Target, a Cro/Cl family transcriptional regulator from Chloroflexota: MMAYWRVREIAEPERWSARKLAQASGLAYNTVWLIWTGKAKRADLETLEAIARVLKVTPGELIGSGEGATTVQEA

Starting antibody Fv: VH: EVKLVESGGGLVKLGGSLKLSCAASGFIFEKAIMSWVRQTPEKRLELVAAISPGKNYTYYPDTVKGLFTISRDNAKNTLYLQMSRLKSEDTALYYCTRTLFNPYTGELSIYWGQGTSVTVSS VL: DIVLTQSTSSLSASLGDRVTITCRASQDIHDELSWYQQRPDGTVKLLIYYADDLASGVPSRFSGSGSGTDYSLTITNLEQEDIATYFCQQGDPFDGITFGGGTKLEIK

Predicted complex (target, then binder):
């Protein structure tokens, strides 16, 4: 069971990009880019709140948990 | 195995219309960003249209906005490009592309088809 | 628009060589850069994404590097199958992507 970022998964179907999301949330581009790409290992609660507000979800919805499959979702 | 097969290209008169198709298989089609990228005779690559997962949002560069329409049929796993009022500058090899992001691994996967040729003649 | 410049349009090298292809962006693109290989038959494959992540199935003799405005693709132990044109690409489809002009690699 591992945690992963759901930000891109939630945002991309609604035409967001890392750049647009950073602009709308008031966050530095690199901060959002690391979350968007799944590379971020941590984020402040304020960061989660800012992104969640823009995407109209709760901060908790930005993080998922699950098990990877051997073919596609390997961790 | 991912497959993207474009069709519908050919010779068309200046001012004419064409509809390109891209048959897709080997992935969950409705989760992908789908795009059309063309390569001009000068070998320059440019994005001409993109459509979001699902199909709610589209992007067009100014050069083709109002002239090209991208659409997708998720039930048939098929991407389309409707081209109108074609100009000589639209002569190119048109590629279908597919982008998927794996949130569990962070992997970005981009596939290109073989392309379909469009030639606009006077 | 963000302009990507591949200053070398054509490059000749020998089998077994190490070659480096460069791509310069007109502004900081924050590592959002991909490299593609287009073979002479027109087949296009992704090699590198996010500046330095190797795409699935790509040999480890390919690598990417760089940050900010300056990026590079390196091919070591050059093989006959590496004859191709290499393109850099930046951006996200919904912000508009752009491509470099390409670098054609030939084997002497």

Numbering is sequential along each chain. Binder residues carry a VH or VL label, and unlabelled residues belong to the target. Every structure and effect described here came from computation, and none was measured.

The site spanned several helices, a short strand and the loops between them. At the start, VH CDR-H2 lay against P13, E14 and R15, with VH I33 on neighbouring E12, while CDR-H3 reached Y4, R8 and T37. VL met the helical residues Y29 and W33 and formed salt bridges with K20 and K39. This design was the first baseline, the best so far, on which new mutations were made.

## Variant 1: VH I28T and G106R

What VH I28T and G106R did, basically, was boost predicted binding. In CDR-H3, VH G106 had only grazed T37, whereas the long arginine side chain lay against G38. VH T28 brushed Q73, and VH Y104 picked up G66. The extra reach may have helped, though the mutations were not tested separately. Both were carried forward.

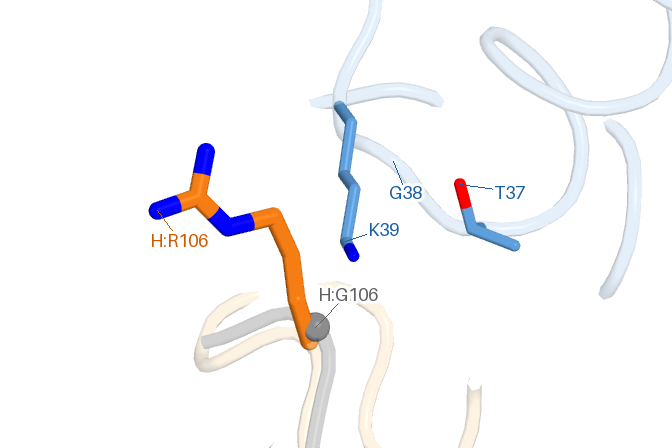
VH G106R near T37, G38 and K39, with the old side chain gray, the new one orange and target residues blue. Dashes in these pictures mark polar contacts in a single prediction; a bond that most other predictions lack is treated as absent in the text.

## Variant 2: VL Y50V and D53N

Seemingly, with VL Y50V and D53N, predicted affinity was far lower than the baseline's. In CDR-L2, VL Y50 had hydrogen-bonded to R8 and rested on W33 and T37, while VL D53 paired with K39. The variant could not be placed reliably on the target. Losing a polar ring and a complementary charge together may have been too much, and the baseline stood.

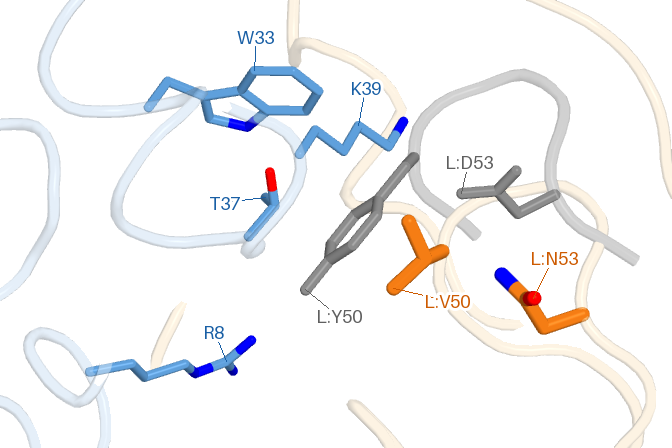
VL Y50V and D53N with R8, W33, T37 and K39.

## Variant 3: VH F101Y and VL D31E

Benchmarked against the baseline, the variant with VH F101Y and VL D31E ranked lower for predicted binding. VH F101 had lain against R8 and T37. Tyrosine kept the R8 contact, and its hydroxyl allowed a hydrogen bond to the T37 backbone. VL position 31 only skimmed W33 with either acid. These contacts did not explain the decline, and neither mutation was kept.

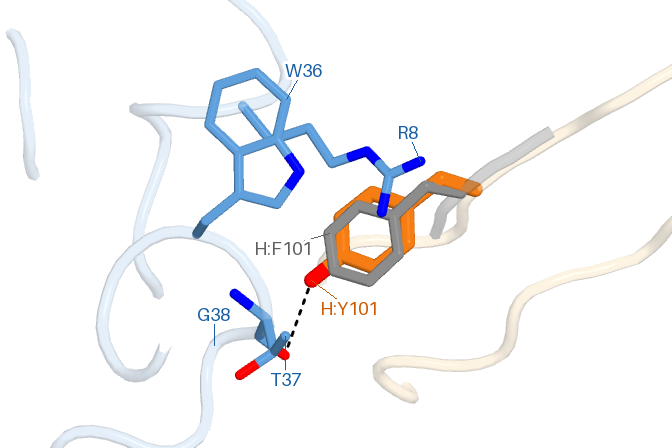
VH F101Y beside R8, W36, T37 and G38.

## Variant 4: VH F101Y and N102Q

When introduced into this binder, VH F101Y and N102Q had little effect on predicted binding. The tyrosine behaved as before, and the longer VH Q102 stayed against V72 while adding a hydrogen bond to its backbone. New hydrogen bonds can bring little net gain, because polar groups must give up water to form them. The baseline was unchanged.

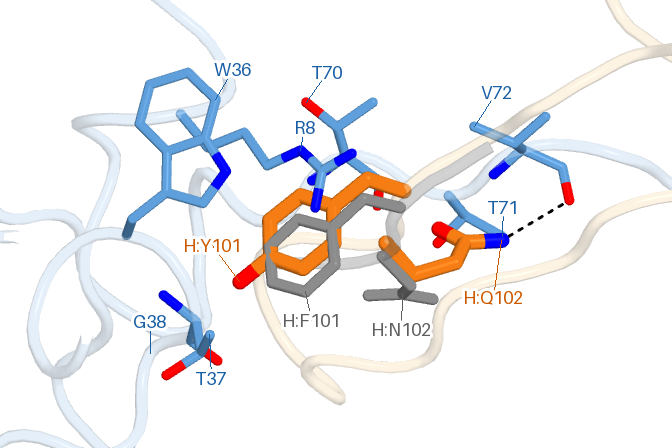
VH F101Y and N102Q near R8, T37 and V72.

## Variant 5: VH K31N, VH Y57N and VL H30V

What VH K31N, VH Y57N and VL H30V did together was leave predicted binding about as it was. VH position 31 lost its hydrogen bond to the T71 backbone. VH N57 gave up the tyrosine's hold on E14, but bonded to the P13 backbone and stayed on R15. VL V30 rested on Y29, as histidine had. With new VH S52 and VH T58 contacts along the P13–R15 loop, gains perhaps offset losses. None was adopted.

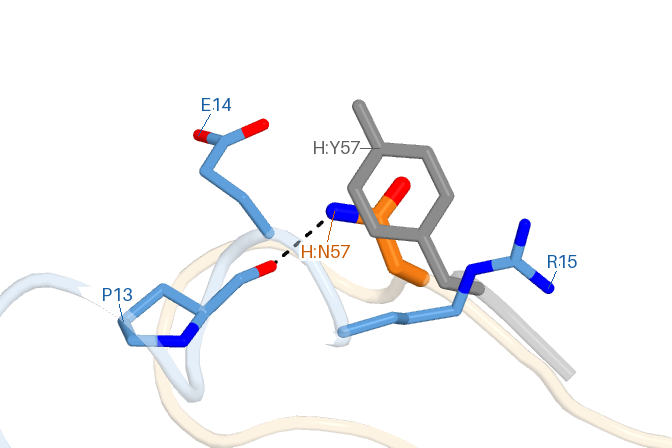
VH Y57N against P13, E14 and R15.

## Variant 6: VH P53N and P103S

The VH P53N and P103S variant's affinity was predicted to exceed the baseline's. VH S103 kept proline's contact with Y4 and added a hydrogen bond to E9, a natural partner for a hydroxyl. VH N53 stayed on P13 but left E12, and the VH T58 backbone bonded to R15. Removing the prolines may also have let the loops settle differently. The pair joined the baseline.

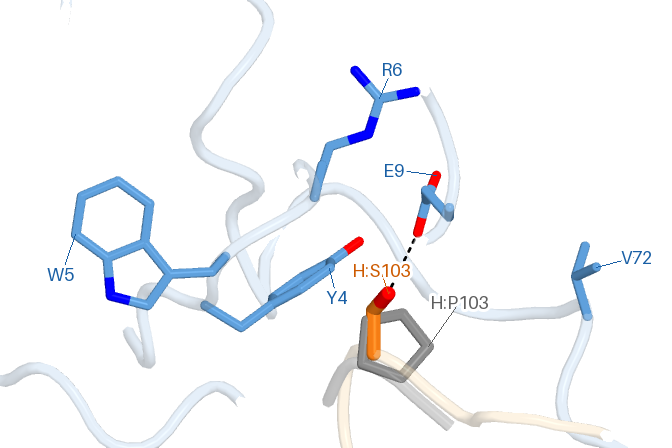
VH P103S among Y4, W5, R6, E9 and V72.

## Variant 7: VH Y104S and L108Y

Set against the baseline, the VH Y104S and L108Y variant ranked far lower for predicted binding. VH S104 still touched Y4, and VH Y108 pressed on R8, which leucine had only grazed. However, the binder shifted and VH K55 lost E14. Serine may have offered Y4 too little surface, or the new ring may have displaced the loop. Both were discarded.

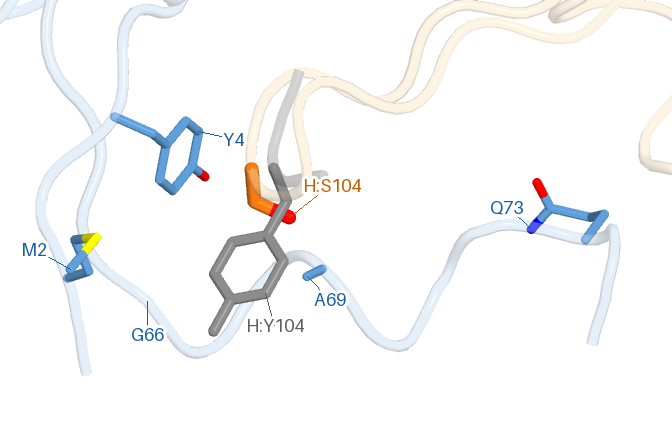
VH Y104S near M2, Y4 and G66.

## Variant 8: VL H30G and Y50N

When introduced together, VL H30G and Y50N improved predicted binding. Position 30 in CDR-L1 exchanged histidine's packing on Y29 for a backbone hydrogen bond to W33. VL N50 kept W33 but lost R8 and T37, and VL D95 lost a salt bridge with R19. Smaller residues perhaps fitted this helical face more comfortably. The tyrosine was therefore replaceable here, where, unlike in variant 2, its substitute was polar and VL D53 remained. Both mutations were kept.

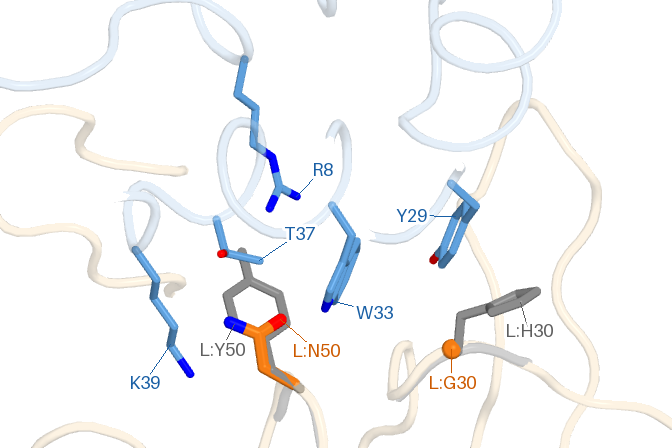
VL Y50N and H30G with R8, Y29, W33, T37 and K39.

## Variant 9: VH K31E, VL E32N and VL F94L

What VH K31E, VL E32N and VL F94L did was raise predicted binding. In CDR-L3, VL L94 stayed on R15, added P13, and bonded through its backbone to R15 instead of K20. VL N32 retained W33 but lost the glutamate's links to R19 and Y29, while VH E31 merely brushed T71 and V72.

Elsewhere, VL D92 formed a salt bridge with R8 and VL D31 settled on W33, although VH Y57 lost its hydrogen bond to E14. The benefit plausibly came from this wider rearrangement, and all three mutations entered the baseline.

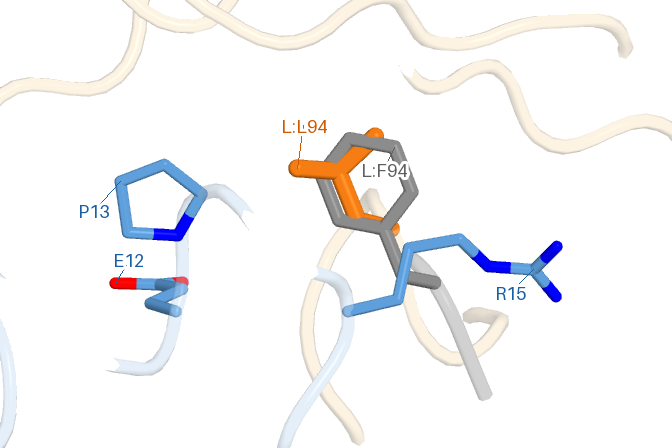
VL F94L beside E12, P13 and R15, with the old binder laid onto the new pose.

## Variant 10: VH Y104N and S109W

With VH Y104N and S109W, affinity was expected to fall far below the baseline's. VH N104 still met Y4, but without an aromatic face. VH W109 traded serine's hydrogen bond to E74 for packing on V72 and E74. Contacts appeared at T37 and K39, while VH S52, VL G30 and VL D31 lost theirs. Either mutation could have unsettled the fit, and neither was retained.

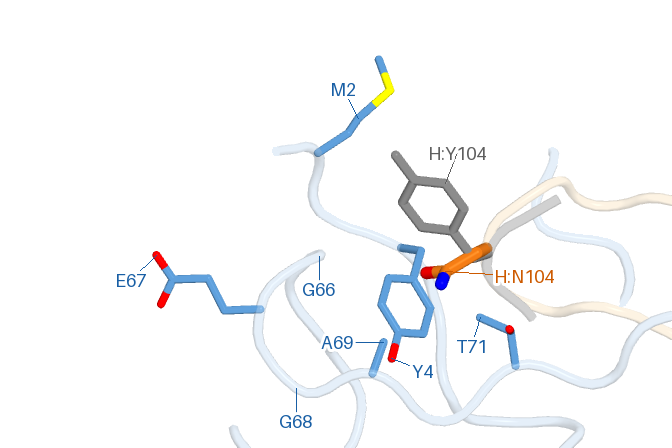
VH Y104N near M2, Y4 and the G66–A69 stretch.

## Variant 11: VH E31N, VH L100R and VL N50Y

Benchmarked against the baseline, the variant with VH E31N, VH L100R and VL N50Y ranked lower for predicted binding. The restored VL tyrosine regained R8 and T37. VH N31 and VH R100 only grazed the target's tail around E74, where VH L100 had made no lasting contact. The contacts gave no clear cause, though the result agreed with variant 8 in not rewarding the tyrosine's wider reach. The baseline remained.

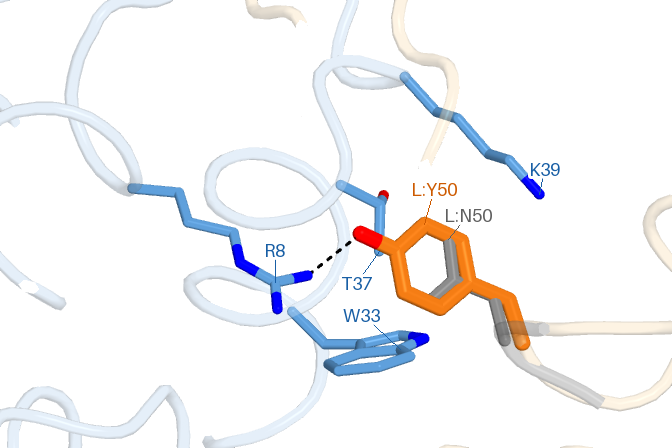
VL N50Y facing R8, W33, T37 and K39.

## Variant 12: VH T28I and VL G30V

When introduced into this binder, VH T28I and VL G30V severely impaired predicted binding. VH I28 made only glancing contact with T71 and Q73. VL V30 lay against Y29, N30 and W33, and its backbone hydrogen bond moved from Y29 to W33. VL D31 lost W33, and VH S52 and VH T58 left the P13–R15 loop. Valine had been tolerated in variant 5, so any crowding probably depended on the surroundings that had since changed. The pair was dropped.

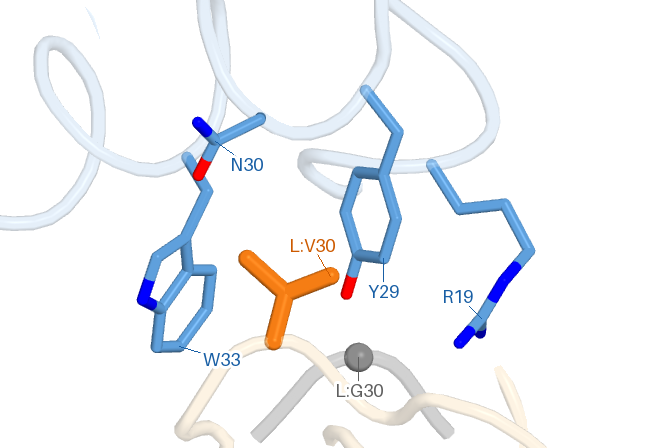
VL G30V with the target's R19, Y29, N30 and W33.

## Variant 13: VH Y104W and VL N32F

What VH Y104W and VL N32F did was sharply reduce predicted binding. Tryptophan kept Y4 and spread onto M2 and G66–G68, while VL F32 rested on W33 as asparagine had. Meanwhile, VH S52 and VL L94 lost P13, and VL G30 lost Y29. The larger rings may have gained local surface at the cost of the overall fit. Neither was carried forward.

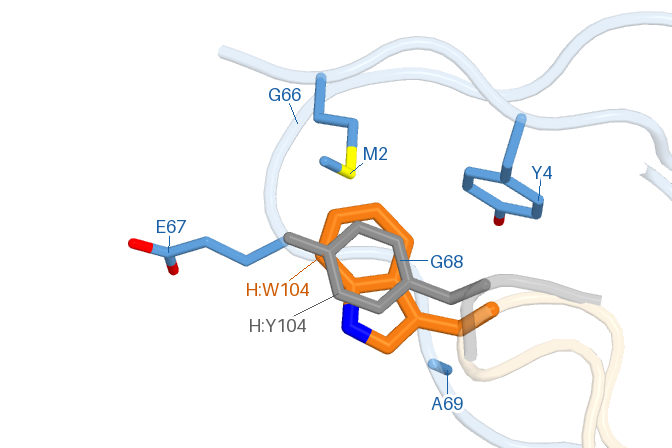
VH Y104W against M2, Y4 and G66–A69.

## Variant 14: VH Y57N and VL G30V

Seemingly, the VH Y57N and VL G30V variant had lower predicted affinity than the baseline. VH N57 again exchanged E14 for the P13 backbone. VL V30 repeated its contacts from variant 12, and VL D31 again lost W33. That recurrence suggested valine was disturbing its neighbour, although it was never tested alone. The baseline held.

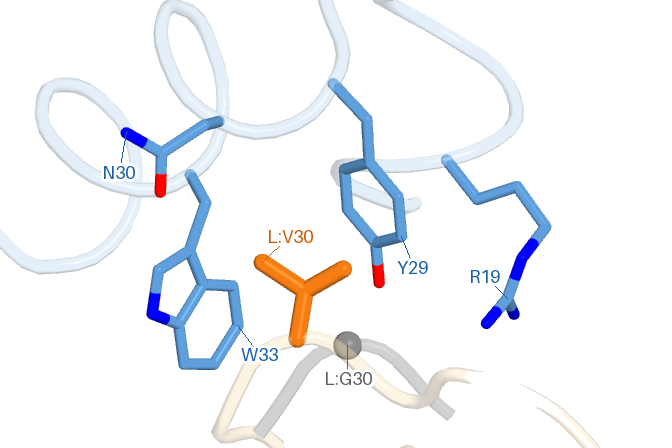
VL G30V near the target's R19, Y29, N30 and W33.

## Variant 15: VH R98Y and F101D

Compared with the baseline, the VH R98Y and F101D variant ranked far lower for predicted binding. VH R98 had formed a salt bridge with E74, and VH F101 had lain against R8. No dependable binding arrangement emerged for the variant. Aspartate might seem a good partner for R8, but it removed the ring and brought negative charge toward E9 and E12. The lost salt bridge could equally have been responsible. Both mutations were left behind.

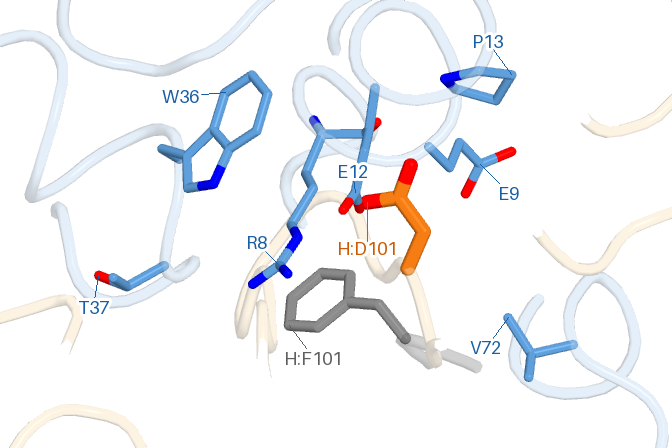
VH F101D near R8, E9, E12 and T37, with the variant laid onto the earlier design's pose.

## Variant 16: VH R106K and VL N32Y

When introduced together, VH R106K and VL N32Y greatly weakened predicted binding. Lysine kept the G38 contact without arginine's close approach to the like-charged K41, and VL Y32 stayed on W33. However, VH T58 and VL L94 both lost contacts with R15. As in variant 13, a ring at VL position 32 accompanied losses along that loop, hinting that its bulk altered how the binder sat. The baseline was retained.

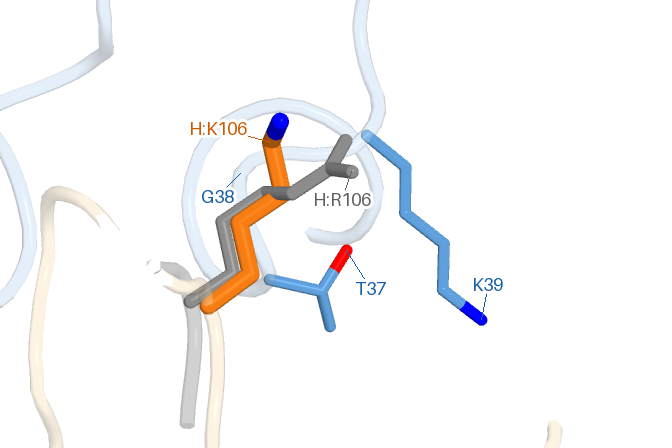
VH R106K beside T37, G38 and K39.

## Variant 17: VH Y104N and VL D92Q

What VH Y104N and VL D92Q did was cut predicted binding steeply, leaving the binder's position uncertain. The first removed the ring that had rested on Y4. The second removed the charge paired with R8, and relieving repulsion from nearby E12 apparently did not compensate. Neither was kept.

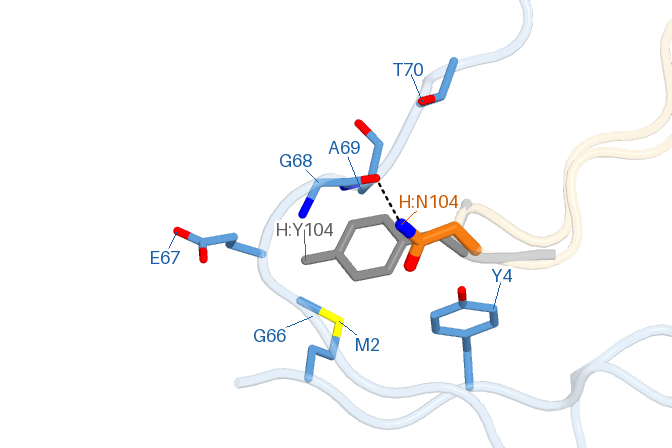
VH Y104N with M2, Y4 and G66–T70.

## What the predictions favored

The best design was variant 9, with a confidently modelled interface and far better predicted binding than the start. It carried VH I28T, K31E, P53N, P103S and G106R, together with VL H30G, E32N, Y50N and F94L.

Final sequence: VH: EVKLVESGGGLVKLGGSLKLSCAASGFTFEEAIMSWVRQTPEKRLELVAAISNGKNYTYYPDTVKGLFTISRDNAKNTLYLQMSRLKSEDTALYYCTRTLFNSYTRELSIYWGQGTSVTVSS VL: DIVLTQSTSSLSASLGDRVTITCRASQDIGDNLSWYQQRPDGTVKLLIYNADDLASGVPSRFSGSGSGTDYSLTITNLEQEDIATYFCQQGDPLDGITFGGGTKLEIK

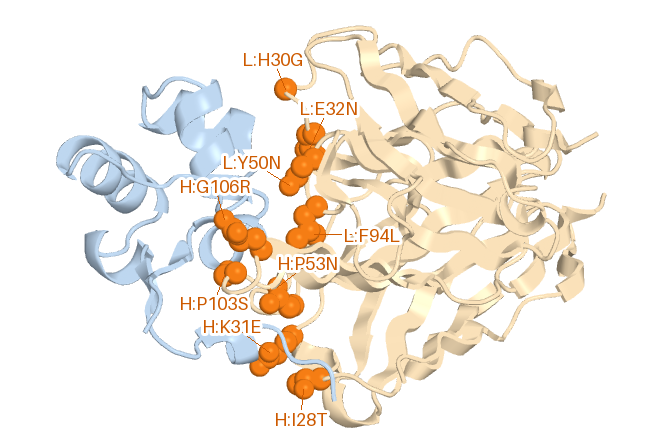
The final complex, with the target pale blue, the binder pale orange and side chains that differ from the start as orange spheres.

Because mutations always came in groups, preferences at single positions remained inferences. In CDR-H3, the predictions favored an aromatic ring at VH 101 against R8, a small hydroxyl at VH 103 for E9, tyrosine at VH 104 on Y4, and arginine at VH 106 on G38. The P13–R15 loop was held by CDR-H2, including VH Y57, and by leucine at VL 94. Around Y29 and W33, compact residues fared best: glycine at VL 30, aspartate at VL 31, and asparagine at VL 32 and VL 50.

The favored design also matched charges, pairing VL D53 with K39, VL D92 with R8, VL D95 with K20, VH K55 with E14, and VH R98 with E74. The predictions argued against replacing VH Y104 with either small polar residues or tryptophan, putting a ring at VL 32, returning bulk to VL 30, or stripping a salt bridge together with an aromatic contact. Extra local contacts were seldom rewarded when the hold on P13–R15 or W33 loosened.